The starting design was a nanobody against bacterial flavodoxin, held mainly by CDR3 reaching among the target's loops.

Target: MKTATVYYSYTGTTEKFVNEIKSRLNCDVIEIKPEKDIKGKGFKSLIAGGFKAMMKSSPQLMPYEFKADNYDLIIFASPVWAGAYAPAFRTFFKKEVIKNKKVSYLFTHRGGKGKTEKRFEEALAGNKILPGCDINAKNNDKENFLKLAEWIKSTVEG

Starting binder: QVQLVESGGGLVQAGASLRLSCAASGSISDDDIEFMGWYRQAPGKQRELVAAISNDGSYTNYADSVKGRFTISRDRAKNMVYLQMNSLKPEDTAVYYCNFQILSDVSYEESWGQGTQVTVSS

Here is the predicted structure of the unmutated complex.
Amino acid sequence: MKTATVYYSYTGTTEKFVNEIKSRLNCDVIEIKPEKDIKGKGFKSLIAGGFKAMMKSSPQLMPYEFKADNYDLIIFASPVWAGAYAPAFRTFFKKEVIKNKKVSYLFTHRGGKGKTEKRFEEALAGNKILPGCDINAKNNDKENFLKLAEWIKSTVEG
Amino acid sequence: QVQLVESGGGLVQAGASLRLSCAASGSISDDDIEFMGWYRQAPGKQRELVAAISNDGSYTNYADSVKGRFTISRDRAKNMVYLQMNSLKPEDTAVYYCNFQILSDVSYEESWGQGTQVTVSS
């Protein structure tokens, strides 16, 4: 089974757990990010204009290589901001046609994943959506890494 | 949590200057601060953005009504943000609020000060 993990990380927490996915799975890892990251220049005008507007944006992405046809399973990893996945994924889902695949997700948050799962399911209609993994940063890393390992074993590899 | 205290408001004549200060304290990761800003609210109106500055100072944004008259600045070492208000007009009369925005892979948070009154008489 060929697997990819596509992720966005702003301050590194999401990336840390994606690195753990990579260490446990033989998967390709594709980072997406706005041409000027939220922390960088360019995207700042959207943030300064209001968080709500930023979350509805579809920022242009830095170049990446991804072909859905190469994969049987695709994992999407994102921070959760105000109950949604990061704006980089709005652009990604507009550009990439993903159908007839197994898909799953990993979300990082501090107790508030909101409607993120539903929004993910809507964006990925036409795929087999597996149970995802949510990482609550209120838990310590040992607990979160154990949760991740169990999810990989029971859902991703099962 | 970030705690914000504004100061520097007062009653002034049209054409005068004021400098607002906002002190930030509490548990904060400096790397997680994204933007700091000043908002204002006149009686019976909605709160509006006046000026915003990025944590590293590299980006600023101003409301059209204050461009060329107001300047936002940041002292990162002291956890201070300032609003220099020149050529004040009666329409600048409002309560001014300081705001810090924190954004990370696990949270989005906003913190607001209690506000400081600025009154500009004609």

The structures and binding effects described here are plausible, but all were computed and none measured. Numbering runs sequentially along each chain, not by an antibody scheme.

In CDR3, D105 hydrogen-bonded with the target's S9–T14 segment, where a loop enters a helix. Binder L103, S104 and V106 lay against target residues including Y10, W81 and R110, while Y108 met target F51. From CDR1, E34 reached target Y10 and F35 rested on the helix carrying I47.

## Mutant 1: A52→Q/S104→V

Binder A52, in CDR2, had no stable contact; S104 touched target T11 and bonded to W81 through its backbone. The binder with both swaps was predicted to underperform the start by far. No reliable pose emerged, and neither swap could be blamed separately.

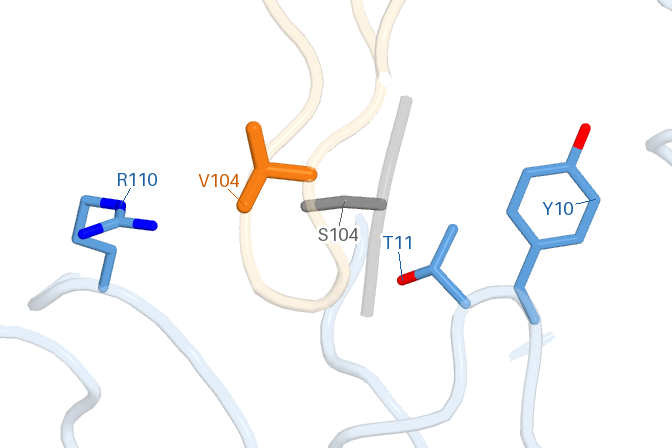
S104→V is overlaid on the earlier pose near target Y10, T11 and R110, with the old side chain gray, the new one orange and target residues blue. Each close-up shows one of several predicted models, with close polar atoms joined by dashes; the text counts only contacts that most of the models share.

## Mutant 2: S54→E/N61→D

Neither CDR2 residue had a lasting contact. Against the current lead, still the start, this variant roughly tied on predicted affinity and was not kept. E54 met target F43 and D61 grazed K44 and I47, apparently for little net gain.

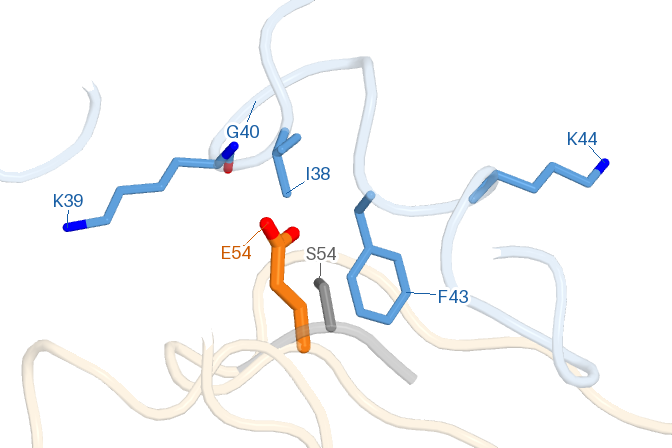
S54→E is shown near target K39, F43 and K44.

## Mutant 3: F35→W/S104→W

Binder F35 lay on target K44, I47 and A48, and S104 beside T11 and W81. The variant showed greatly reduced binding in the prediction. It could not be placed with confidence, perhaps because one or both indole rings lacked room.

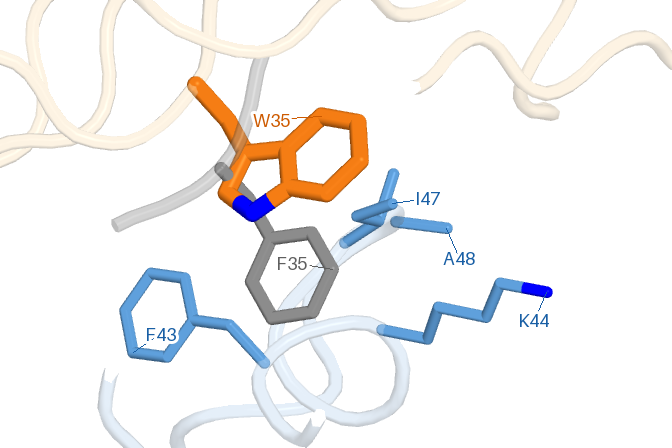
F35→W is shown with target F43, K44, I47 and A48.

## Mutant 4: E34→I/L103→F

Binder E34 hydrogen-bonded to target Y10, and L103 nestled against Y10, I38 and W81. Versus the current lead, this variant was predicted to be the weaker binder. Its pose was uncertain; losing the hydrogen bond or crowding the aromatic patch could have been responsible.

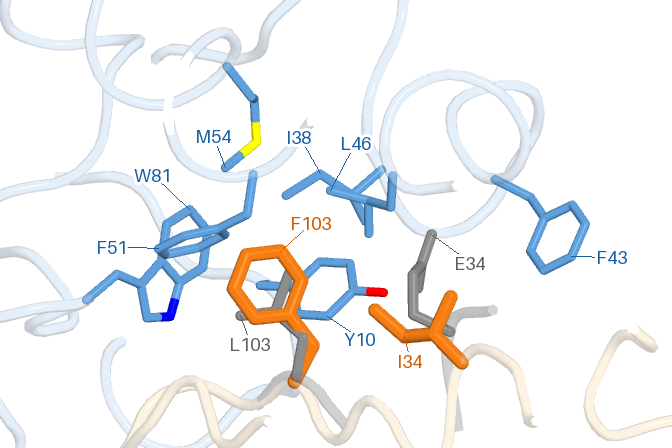
E34→I and L103→F appear among target Y10, I38, F51 and W81.

## Mutant 5: F35→L/D105→E

Binder F35 covered the target helix at I47, while D105 bonded to side chains and backbone along S9–T14. The binder with these swaps underperformed the current lead in the calculation. No dependable pose resulted. Glutamate keeps the charge, but its extra carbon may have misplaced the carboxylate.

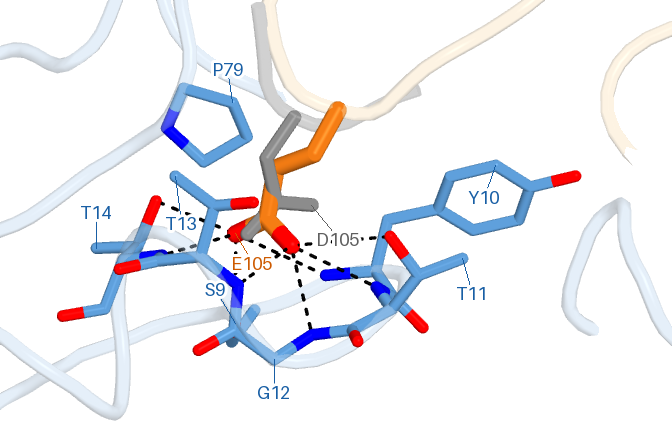
D105→E is shown beside target S9–T14 and P79.

## Mutant 6: D105→Y/S107→A

Binder D105 occupied the target's S9–T14 pocket, and S107 only brushed W81. Against the current lead, the variant lost heavily on computed affinity. It had no clear placement, plausibly because a bulky, neutral tyrosine cannot accept hydrogen bonds as a compact carboxylate does.

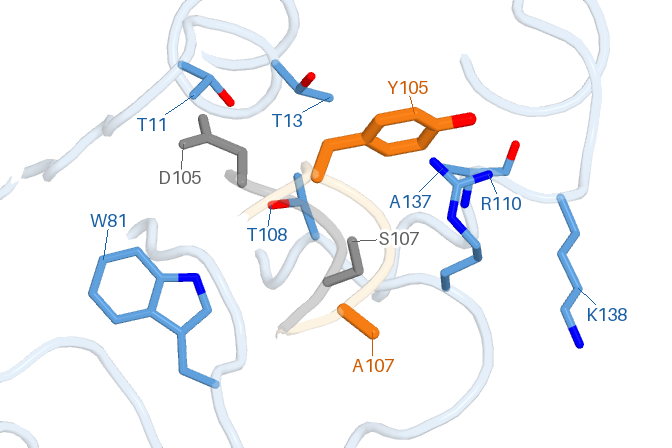
D105→Y and S107→A are overlaid on the earlier pose near target T11, T13, W81 and R110.

## Mutant 7: D30→S/F35→A

In CDR1, D30 had no regular partner, while F35 leaned on target K44, I47 and A48. The variant showed improved predicted binding and became the current lead. A35 touched target F43, binder E34 gained a salt bridge to K39, and binder Y39 bonded to the backbone of A48. Removing the ring may have let the surfaces settle together, although neither swap was tested alone.

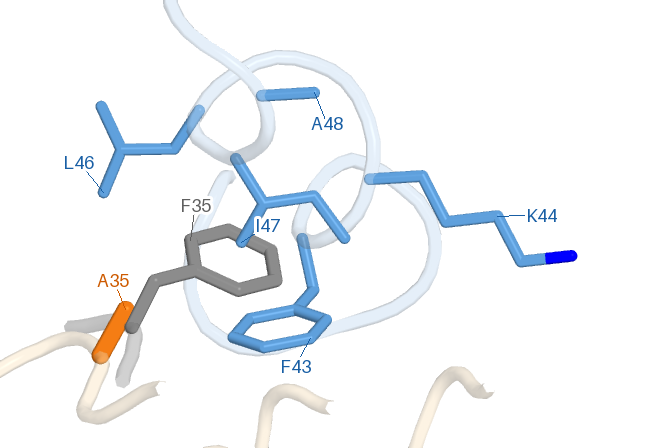
F35→A is shown with target F43, K44, I47 and A48.

## Mutant 8: D105→L/Y108→D

Binder D105 gripped target S9–T14, and Y108 lay against F51. Versus the current lead, this variant was expected to be much the weaker binder. Its pose was unresolved. Putting a hydrocarbon in a polar pocket and a charge beside an aromatic ring probably suited neither site.

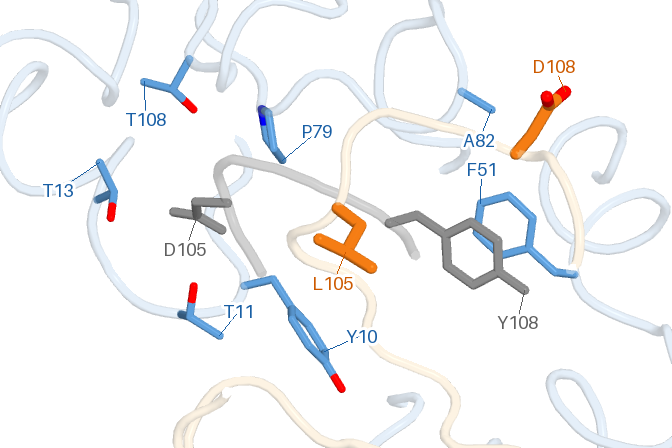
D105→L and Y108→D are overlaid on the earlier pose near target T11, T13 and F51.

## Mutant 9: I53→E/L103→M

Binder I53, in CDR2, skimmed target F43; L103 contacted Y10, I38 and W81. The binder with both swaps was modelled to underperform the current lead. E53 still skimmed F43, and M103 added target L46 and F51, but the K39 salt bridge and binder L49's helix contacts disappeared. The wider reach apparently did not offset those losses.

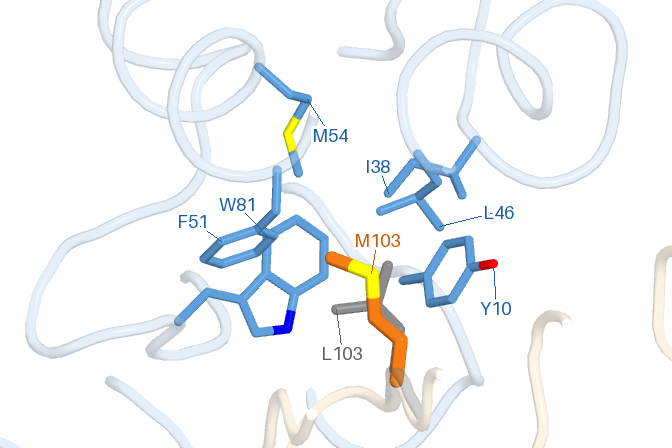
L103→M appears among target Y10, L46, F51 and W81.

## Mutant 10: E34→P/S104→T

Binder E34 bonded to target Y10, paired with K39 and touched L46; S104 met T11 and W81. Against the current lead, the variant won on predicted affinity, and both swaps were carried forward. P34 sat against target F43 and L46, and T104 kept the backbone bond to W81. Binder D31 reached target K39 and S54 bonded to K41's backbone, while binder Y39 left A48. Rigid, nonpolar proline may have suited this hydrophobic patch, though threonine could share the credit.

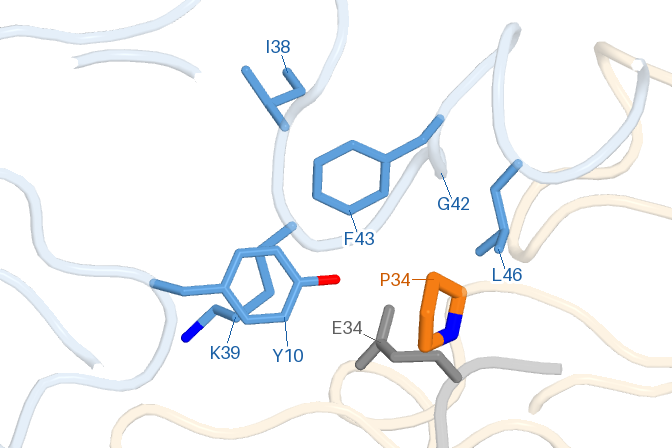
E34→P is shown near target Y10, K39, F43 and L46.

## Mutant 11: N55→S/L103→R

Binder N55, in CDR2, lay along target G40 and K41; L103 sat among Y10, F43 and W81. The variant showed sharply reduced computed binding. No trustworthy pose was found, and burying arginine's charge in that hydrophobic patch was a likely cost.

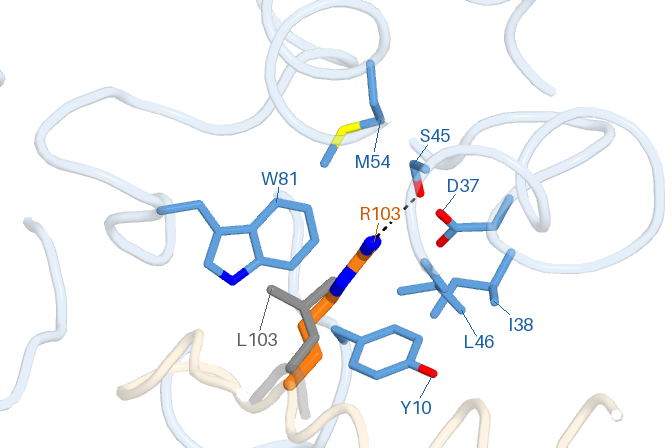
L103→R appears near target Y10, I38, L46 and W81.

## Mutant 12: P34→A/V106→S

Binder P34 touched target F43 and L46, while V106 fitted among T13, T108, H109, R110 and A137. Versus the current lead, this was predicted to be a far weaker binder. A34 made only glancing contacts. S106 kept the backbone bond to R110 but lost T13, T108 and A137, suggesting that both smaller side chains left useful space unfilled.

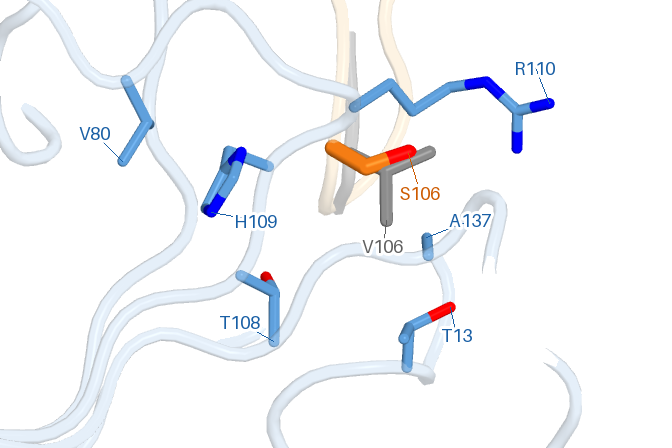
V106→S is shown with target T13, H109, R110 and A137.

## Mutant 13: S54→I/D105→N

Binder S54 bonded to the backbone of target K41, and D105 to S9–T14. The binder with these swaps fell far below the current lead in predicted binding. Its placement was unreliable. Asparagine nearly matches aspartate's shape, so the charge may matter, but isoleucine also removed S54's hydroxyl.

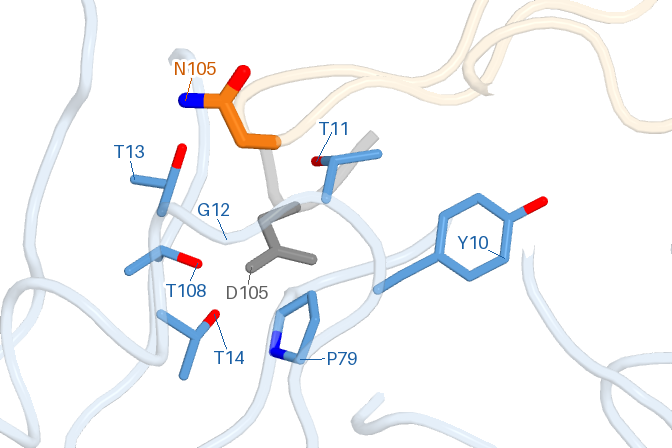
D105→N is overlaid on the earlier pose beside target Y10–T14 and P79.

## Mutant 14: D31→N/D105→Q

Binder D31 touched target K39, and D105 filled the S9–T14 pocket. Against the current lead, the variant lost by a wide margin on modelled affinity. It took a different pose, with N31 lacking a stable partner and Q105 at target V80, A82, G83 and R110. A longer, neutral amide apparently could not hold the original pocket.

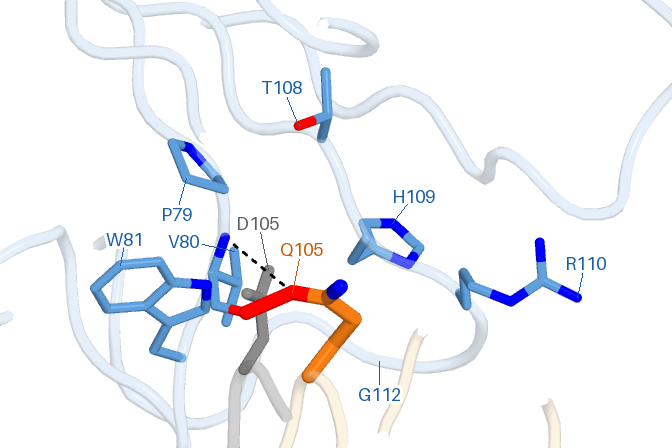
D105→Q is shown near target V80, W81 and R110, with the old binder overlaid on the new pose.

## Mutant 15: Y59→D/V106→H

Binder Y59, in CDR2, spanned target K41, F43, K44 and I47; V106 filled the niche by T13 and T108. The variant showed much reduced predicted binding. D59 formed a salt bridge with K44 but lost K41 and I47, while H106 lost T13 and T108. The new charge pair seemingly could not replace close packing.

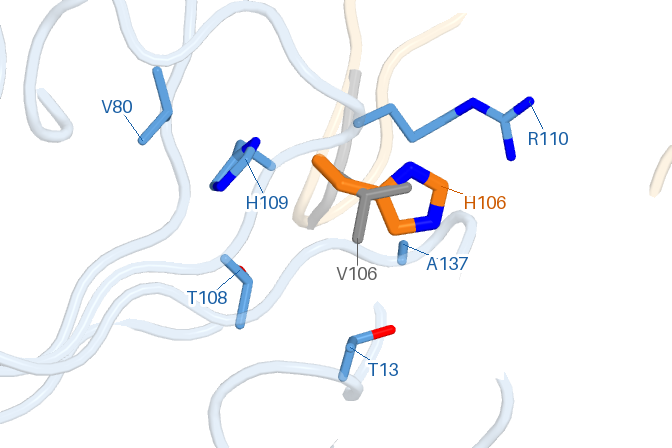
V106→H appears among target T13, T108, H109 and R110.

## Mutant 16: N55→L/Y108→I

Binder N55 touched target G40 and shared a backbone bond with K41; Y108 rested on F51. Versus the current lead, the variant was computed to be far weaker. L55 moved to target K39, and I108 added W81 and A82. Binder positions 54 and 55 both lost their bonds to K41, which may have outweighed the added contacts.

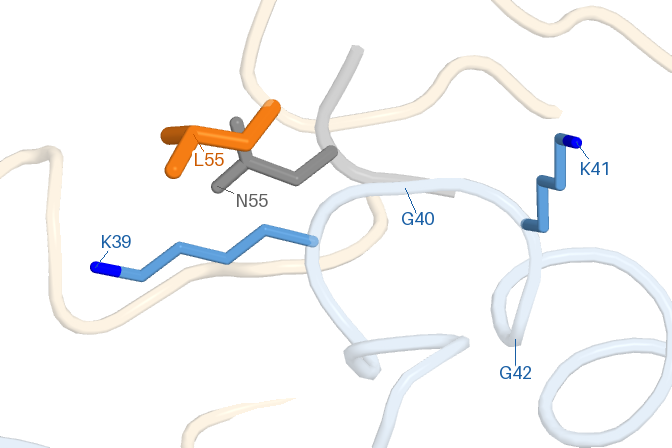
N55→L is shown beside target K39, G40, K41 and G42.

## Mutant 17: A35→F/T104→L

Binder A35 touched target L46, and T104's backbone bonded to W81. The binder with these swaps was predicted to underperform the current lead badly. The pose shifted: F35 met target I47 and G50, L104 lost the W81 bond, and P34 left F43 and L46. Added bulk at either position probably displaced its neighbours.

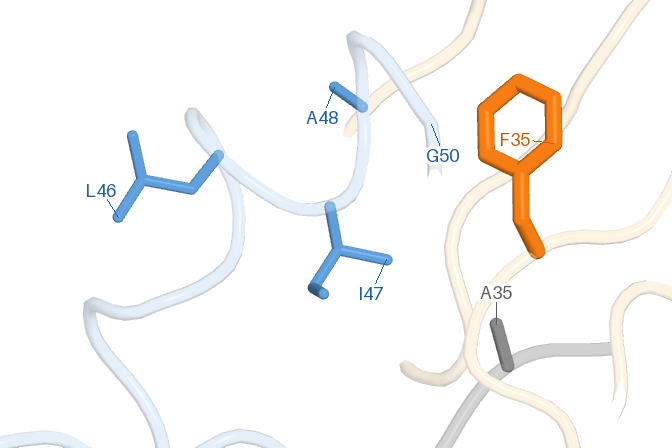
A35→F is shown with target L46, I47, A48 and G50.

## What the predictions favored

The best design was mutant 10, carrying D30→S/E34→P/F35→A/S104→T. It was predicted to bind far better than the start, with a confidently modelled interface.

Final binder: QVQLVESGGGLVQAGASLRLSCAASGSISSDDIPAMGWYRQAPGKQRELVAAISNDGSYTNYADSVKGRFTISRDRAKNMVYLQMNSLKPEDTAVYYCNFQILTDVSYEESWGQGTQVTVSS

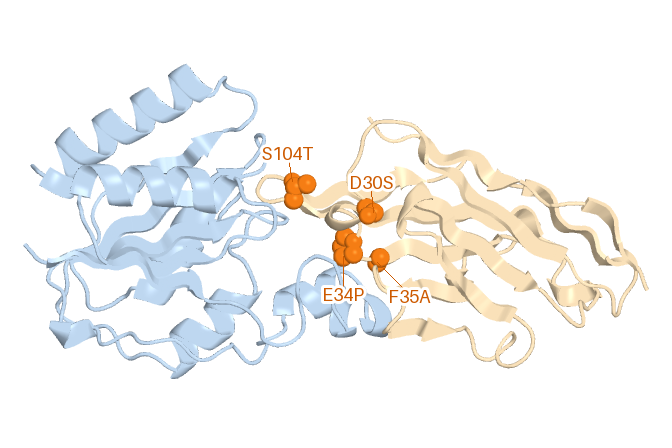
The whole final complex shows the target in pale blue, the binder in pale orange and the side chains changed from the start as orange spheres.

Because swaps always came in pairs, preferences at single positions remain inferences. The clearest was for aspartate at binder position 105, whose short, charged side chain suited the backbone amides and hydroxyls of target S9–T14. Every mutant with E, Y, L, N or Q there had weaker predicted binding.

Around that anchor, the predictions favored medium-sized aliphatic residues: L103 against target Y10, F43 and W81, and V106 between T13 and R110. Binder position 104 did best with serine or threonine, and Y108 offered a ring to target F51.

Along the target's G40–I47 stretch, they favored compact, nonpolar P34 and A35, polar S54 and N55 for bonding to K41's backbone, and the broad ring of Y59. They argued against bulk at binder positions 35 and 104, charge at 59, 103 and 108, and extra contacts gained at the expense of hydrogen bonds to target K41 or S9–T14.